The binder covered a largely helical surface on a Uma2 family endonuclease from Actinoplanes, a stretch rich in aromatic side chains with charged residues at either end.

Target sequence: MTAATSDMPPQGGWTAADLDRTPEDGIRREIYDGELHVTPSPSSIHQALSGFLFYFLSASCPEHLFVSLANDIVLSPDRTYIPDLLVANFEAARSGTGKFAARDVVLAVEIVSPSTKNADRVTKPTYYAQAGIPFYWLIETGGGLSVAAYELNTETTAYEPIGSFDGDDTIRLERPWPIAIPLSAVRPRNL

Starting minibinder, 63 residues: MKRRKLEDLSDEELRVYLEYKGLANSLIAMYAGGYGDSPVFKKNAKKLKKLYEEYRKVMYPKR

The two are predicted to dock like this:
Amino acid sequence: MTAATSDMPPQGGWTAADLDRTPEDGIRREIYDGELHVTPSPSSIHQALSGFLFYFLSASCPEHLFVSLANDIVLSPDRTYIPDLLVANFEAARSGTGKFAARDVVLAVEIVSPSTKNADRVTKPTYYAQAGIPFYWLIETGGGLSVAAYELNTETTAYEPIGSFDGDDTIRLERPWPIAIPLSAVRPRNL
Amino acid sequence: MKRRKLEDLSDEELRVYLEYKGLANSLIAMYAGGYGDSPVFKKNAKKLKKLYEEYRKVMYPKR
């Protein structure tokens, strides 16, 4: 099957199951309300930041959790997102599918790029919150490296800020576990 | 030799699998970002080499 054939919307829109019929071609496919969205390849800055952040998060990650790069979160049949990083319950890894139900995800991390601004700042955190994901981090690179960390308020179904870090700050949080990551340790060159 | 399924791994074996795959993916991302010559990359590439031996024993055990 060619990519052109798999890009046509099924009757009723795209579902998570439809992604299993797409080619294994390295293209990141997300579903927004039944619409297929293809994400451009990340920049070198984005990739370096993801790799360093993965390393430092994993170094202190508790045994009941694990950190993953660029795996799917299935939020509903018609909504599947791929955060840049996620932290999930350890037991969820046993399926081997690389797809996580929202109930298994503890933290979703998005690194903003020019093509994803509204999705990362507005759309994704809205649906992550509705799905009950306890923590969300938004990372900006456009004005230097900054990290905004959020925790879900389950009464309002909205994320509330629990930390904001820029410059030479250390990301310092007590939840989802005690985290201390100097921004200087993860900052790509020229950022 | 046949690769084991993740569902058949003990917790300790699954931890070895995840540690190896995670570190490998992190290093791939650092390398693609242009950091193949950095001290963090080099240190962890050596760690990955050691971890690979444990990973192989878990995923491809001898009969």

The binder's first helix ran from target Phe90 and Arg94 toward Phe52 and Phe54. The following loop met target Arg189, and the second helix lay against target Tyr55. All structures and effects here came from computation rather than experiment. Each round made substitutions in the template, the best binder so far, and the contact partners named are target residues.

The first round tried L9D+D11W. Binder Leu9 had a backbone hydrogen bond to Arg94, while binder Asp11 lay against Phe90 and formed a salt bridge with Arg94. The model suggested that the pair left affinity far lower than before. No reliable binding arrangement emerged. Replacing a salt-bridging carboxylate with a bulky indole may have hurt, but the two effects could not be separated.

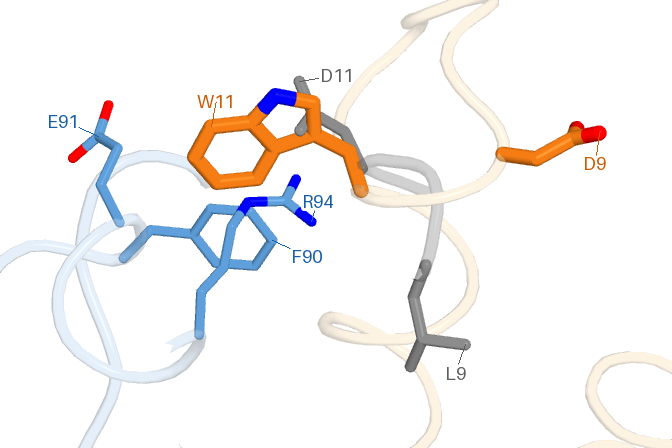
D11W and L9D laid onto the template's pose near target Phe90, Glu91 and Arg94, with old side chains gray, new ones orange and target residues blue. Throughout, dashed lines are the polar contacts of just the one model drawn; the text goes by what most predictions agree on, which may be fewer bonds.

L14Y replaced a first-helix leucine that rested on Phe90 and Arg94. Its predicted effect on binding was strongly unfavorable. The variant could not be placed with confidence, perhaps because a rigid phenol ring did not fit the leucine's space.

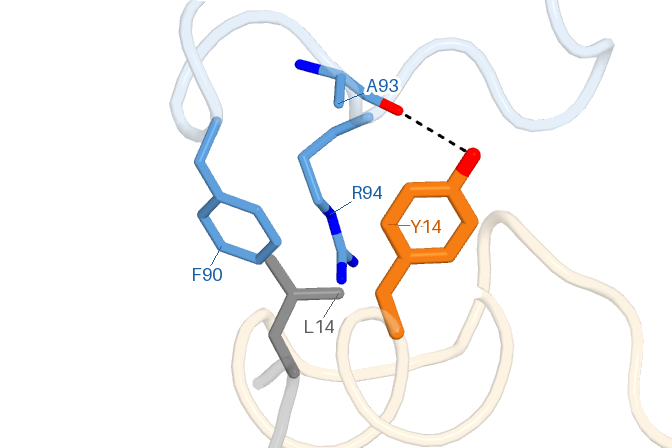
L14Y with target Phe90, Ala93 and Arg94.

D11Q+L18I altered the aspartate paired with Arg94 and a leucine seated against Phe66, Phe90 and Ala93. Against the template, the computed outcome was a wash. Isoleucine kept all three partners, and glutamine kept Phe90 without the salt bridge. Elsewhere, binder Leu6 gained a backbone hydrogen bond to Arg94 and binder Tyr35 lost Pro188. The salt bridge seemed dispensable, at least in this combination.

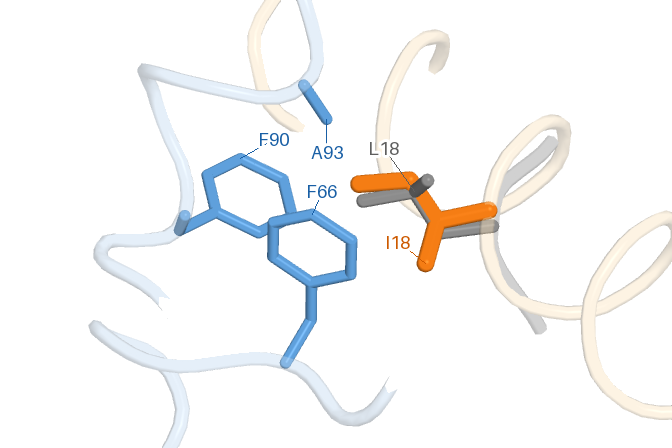
L18I with target Phe66, Phe90 and Ala93.

L9Q changed the loop leucine whose backbone bonded to Arg94. My read of the prediction was a probable loss in affinity. The hydrogen bond survived, so the contacts did not explain the result. The leucine may have helped hold the binder's own loop in shape.

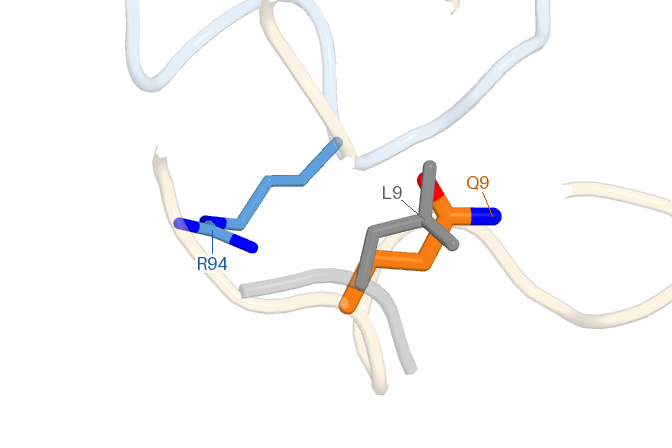
L9Q with target Arg94.

R15Q+N44M involved both helices. Binder Arg15 touched Glu63 and Phe90 and hydrogen-bonded to the Glu63 backbone, while binder Asn44 leaned on Tyr55. The variant was predicted to bind more weakly than the template. Methionine kept Tyr55 and binder Leu6 picked up Gly96, but glutamine retained only Phe90. I suspected the loss of Glu63, though this pair could not establish it.

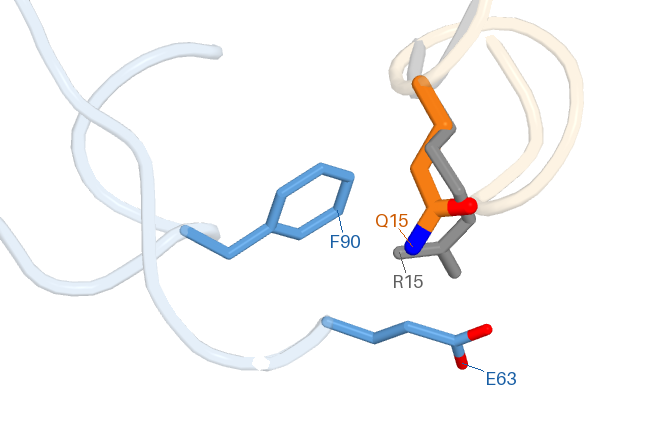
R15Q with target Glu63 and Phe90.

L6Q+L18N replaced a loop leucine lying on Arg94 and the helical leucine against Phe66, Phe90 and Ala93. Carrying both, the modelled complex appeared far less stable than the template's. It had no dependable pose. A polar amide facing two phenylalanines would be costly to strip of water, although the loop substitution may also have contributed.

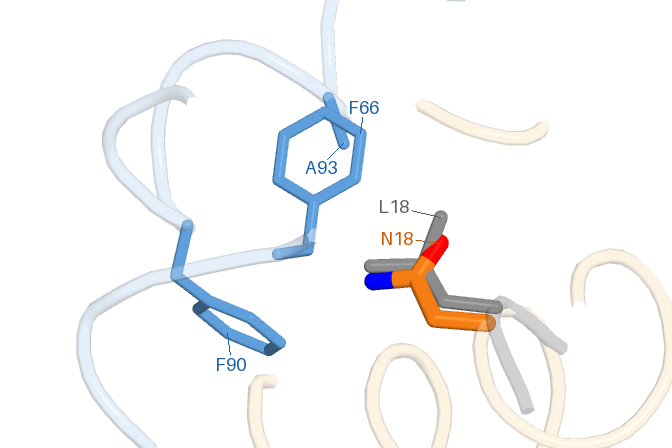
L18N laid onto the template's pose, with target Phe66, Phe90 and Ala93.

Y35L fell in the loop between the helices, where the tyrosine contacted Ala48, Phe52, Pro188 and Arg189 and hydrogen-bonded to the Arg189 backbone. The model put affinity lower than before. Leucine reached only Ala48 and Phe52, while binder Leu6 gained Gly96. Giving up the polar link to Arg189 was the likely cost.

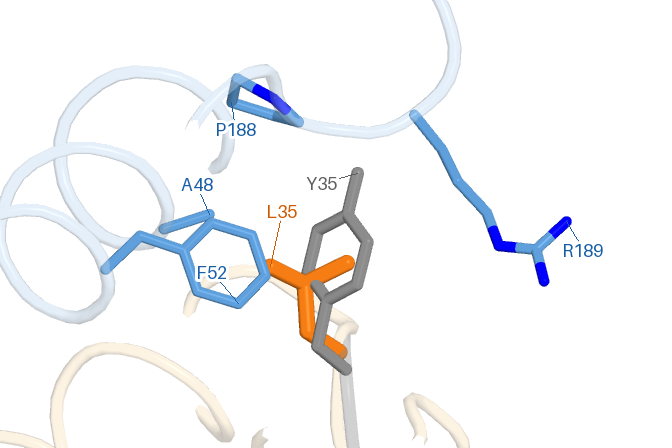
Y35L with target Ala48, Phe52, Pro188 and Arg189.

L23I changed a first-helix leucine that only grazed Phe54 and Tyr55. The computed effect on binding was favorable, and the variant became the template. Isoleucine just brushed Phe54, so local contacts offered little explanation. Farther off, binder Leu6 gained Gly96 and binder Glu7 formed a backbone-to-backbone hydrogen bond with Arg94, possibly reflecting a small shift in how the binder sat.

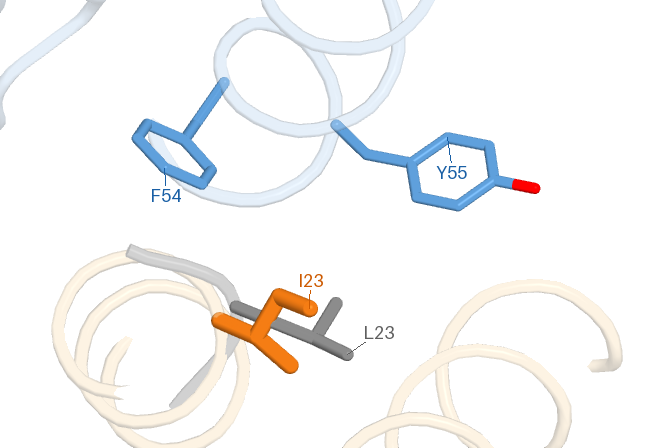
L23I with target Phe54 and Tyr55.

Y35E returned to the tyrosine spanning Ala48, Phe52, Pro188 and Arg189. Relative to the template, the predicted outcome was a gain, and it was carried forward with L23I. Glutamate let go of Ala48 and Pro188 but kept Phe52, Arg189 and the hydrogen bond to the arginine's backbone, and it added a salt bridge to that residue. Engaging Arg189 apparently mattered more than hydrophobic bulk, which also fitted the leucine result.

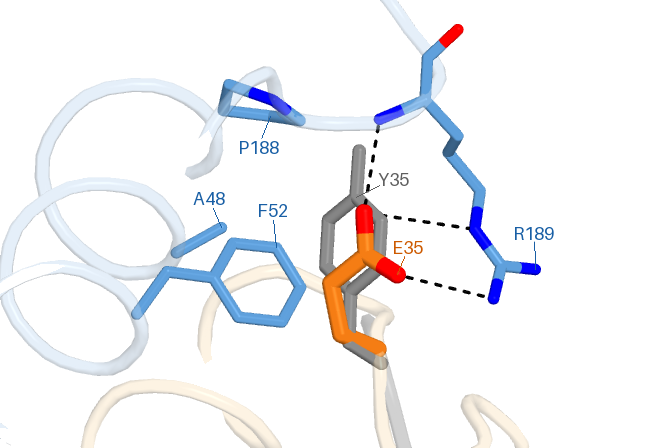
Y35E with target Ala48, Phe52, Pro188 and Arg189.

I23V shortened the isoleucine at the edge of Phe54. I read the prediction as probably no real difference, and isoleucine stayed. Valine made the same glancing contact. Both residues branch at the beta carbon, unlike leucine, so shape may have counted for more than size.

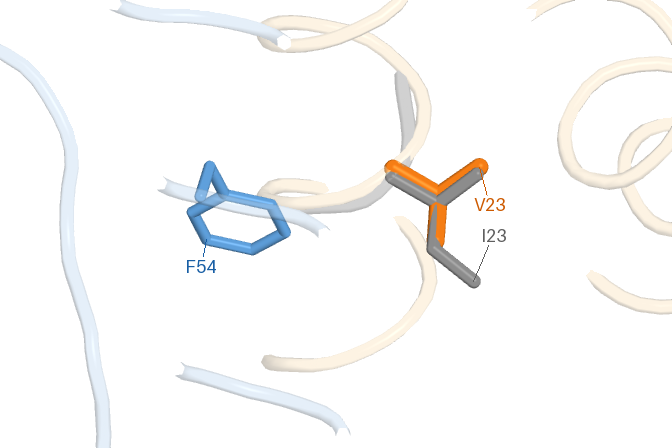
I23V with target Phe54.

R15I replaced the arginine that reached both Glu63 and Phe90. This variant was expected to bind more weakly than the template. Isoleucine held only Phe90, and binder Glu7 lost its backbone bond to Arg94. As with glutamine, contact with the ring seemed insufficient without a long, positive side chain reaching Glu63.

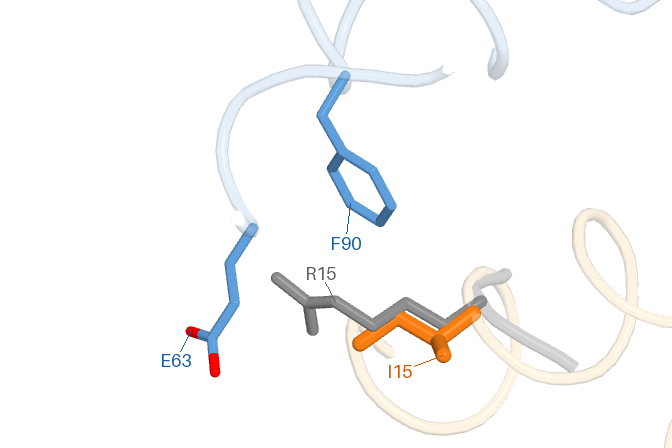
R15I with target Glu63 and Phe90.

E35I+D37E changed the two loop carboxylates that formed salt bridges with Arg189, the first also touching Phe52. With this pair, the computed complex looked much less stable than the template's. Isoleucine touched only Ala48 and Phe52, and the new glutamate found no lasting partner despite keeping the charge. Losing both links to Arg189 probably explained the drop, though neither substitution was tested alone.

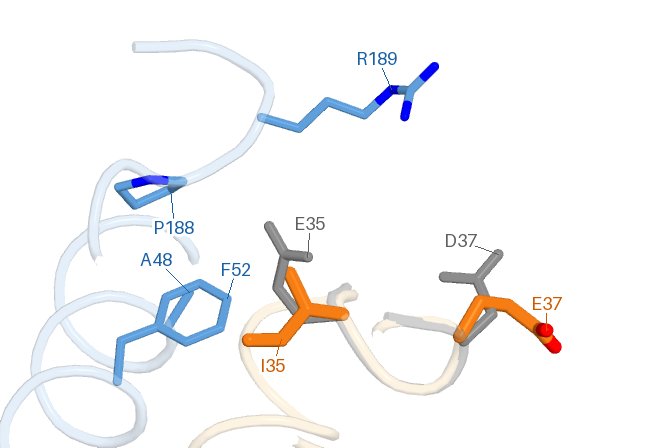
E35I and D37E with target Ala48, Phe52, Pro188 and Arg189.

N44L replaced the second-helix asparagine beside Tyr55. The model left affinity about where it was, and the template stood. Leucine still lay on Tyr55, while binder Val40 lost contact with Phe56. A more hydrophobic side chain seemed to offer no net benefit here.

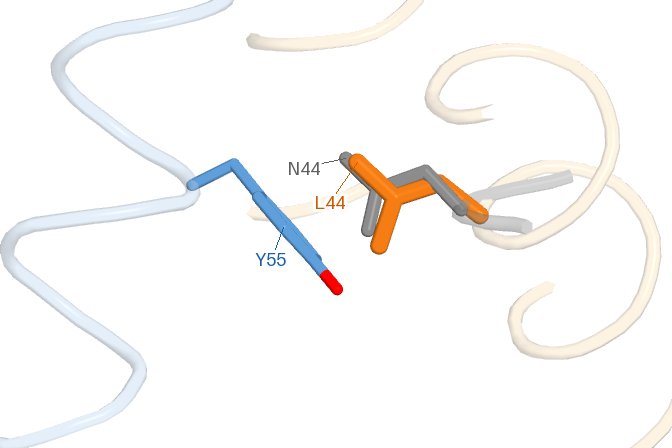
N44L with target Tyr55.

R15E reversed the charge of the arginine contacting Glu63 and Phe90. The predicted effect on binding was unfavorable. Glutamate kept Phe90 but lost the hydrogen bond and put a negative charge near Glu63. Repulsion may have contributed, but the neutral replacements had also fared worse, pointing to the missing Glu63 interaction as the common cause.

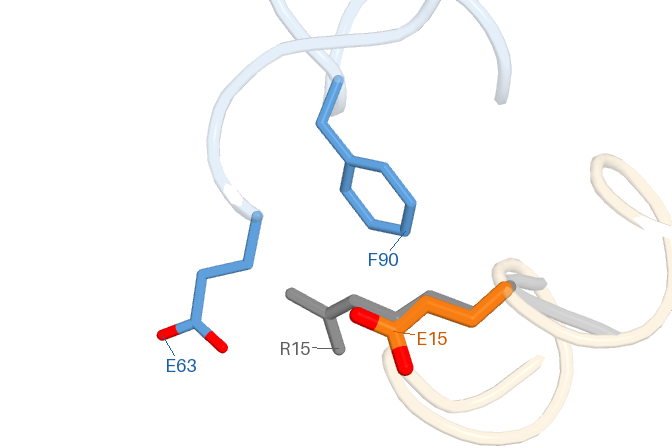
R15E with target Glu63 and Phe90.

L6N+S26A changed the loop leucine on Arg94 and Gly96 and a first-helix serine that touched Phe54 and hydrogen-bonded to the Gly51 backbone. The computed outcome was a gain over the template, and both were kept. Asparagine retained the leucine's partners and added a hydrogen bond to the Ala93 backbone, and binder Leu14 also gained Ala93. Alanine kept Phe54 without the bond to Gly51. The new hydrogen bond, alanine's preference for helices, or both could have been responsible.

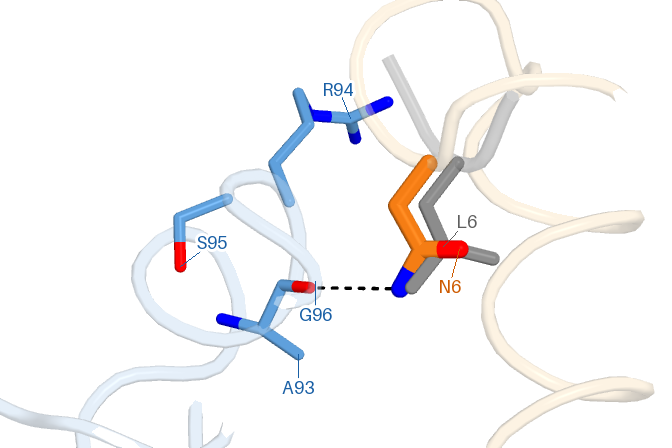
L6N with target Ala93, Arg94, Ser95 and Gly96.

E7K reversed the charge of the loop glutamate bonded backbone to backbone with Arg94. My reading of the model was that affinity probably did not change, and glutamate stayed. Lysine made the same bond, as one might expect of a contact that used only main-chain atoms.

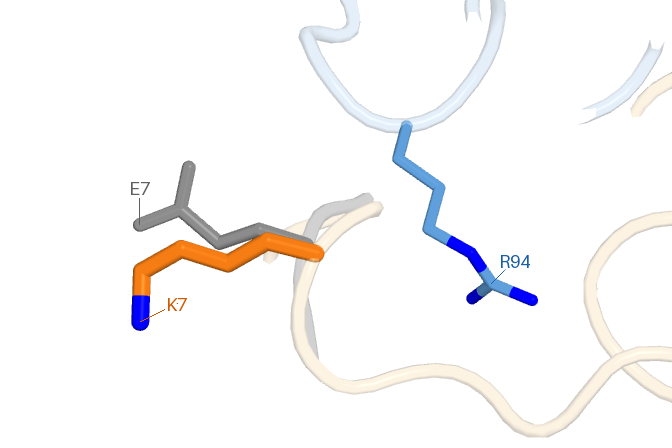
E7K with target Arg94.

M30L replaced a first-helix methionine lying over Gly51 and Phe52. Variant and template were predicted to bind about equally, so methionine remained. Leucine kept both partners and added Ala48, while binder Lys43 lost a hydrogen bond to Tyr55. Either hydrophobic side chain seemed able to cover this patch.

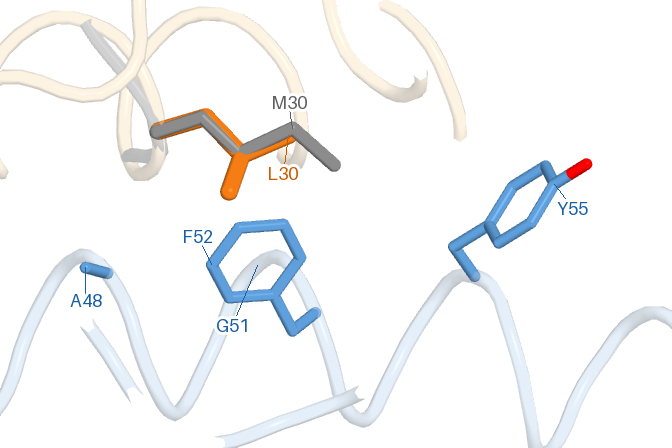
M30L with target Ala48, Gly51, Phe52 and Tyr55.

I28E put a charge at a first-helix position with no persistent target contact. Carrying it, the modelled complex appeared about as stable as the template's, and it was not adopted. Glutamate likewise found no partner, and binder Ala32 lost contact with Gln47. The position probably lay outside the interface.

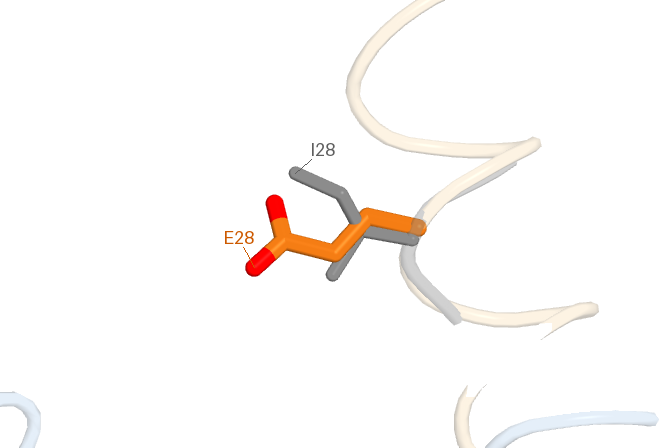
I28E, with no target residue close enough to be drawn.

The best design overall carried L6N+L23I+S26A+Y35E. It had a confidently modelled interface and was predicted to bind far better than the starting design.

Final sequence: MKRRKNEDLSDEELRVYLEYKGIANALIAMYAGGEGDSPVFKKNAKKLKKLYEEYRKVMYPKR

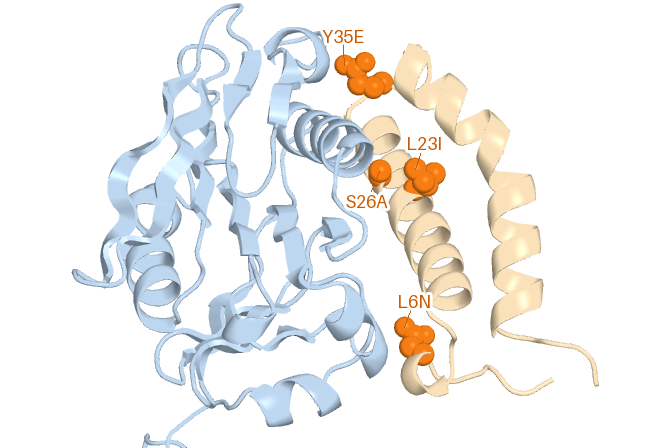
The whole final complex, with the target pale blue, the binder pale orange and the side chains that differ from the start as orange spheres.

Taken together, the predictions favored a hydrophobic helix face with polar anchors at both ends. Around target Phe66, Phe90 and Ala93, they preferred medium-sized aliphatic side chains, leucine at binder position 14 and leucine or isoleucine at 18. Target Glu63 was best served by binder Arg15, and target Arg189 by binder Glu35 and Asp37. Near target Arg94, the favored binder loop bonded through its backbone at positions 7 and 9, with leucine retained at 9. Binder Asn6 and Ala26 were favored as a pair, as was a beta-branched residue at 23, while positions 7, 28, 30 and 44 tolerated the single substitutions tried. The predictions argued against a bulky aromatic at binder position 14, a polar residue at 9, replacing Arg15, or an aliphatic residue at 35 that left target Arg189 unengaged. On the weaker evidence of paired substitutions, they also disfavored tryptophan at 11, asparagine at 18 and glutamate at 37.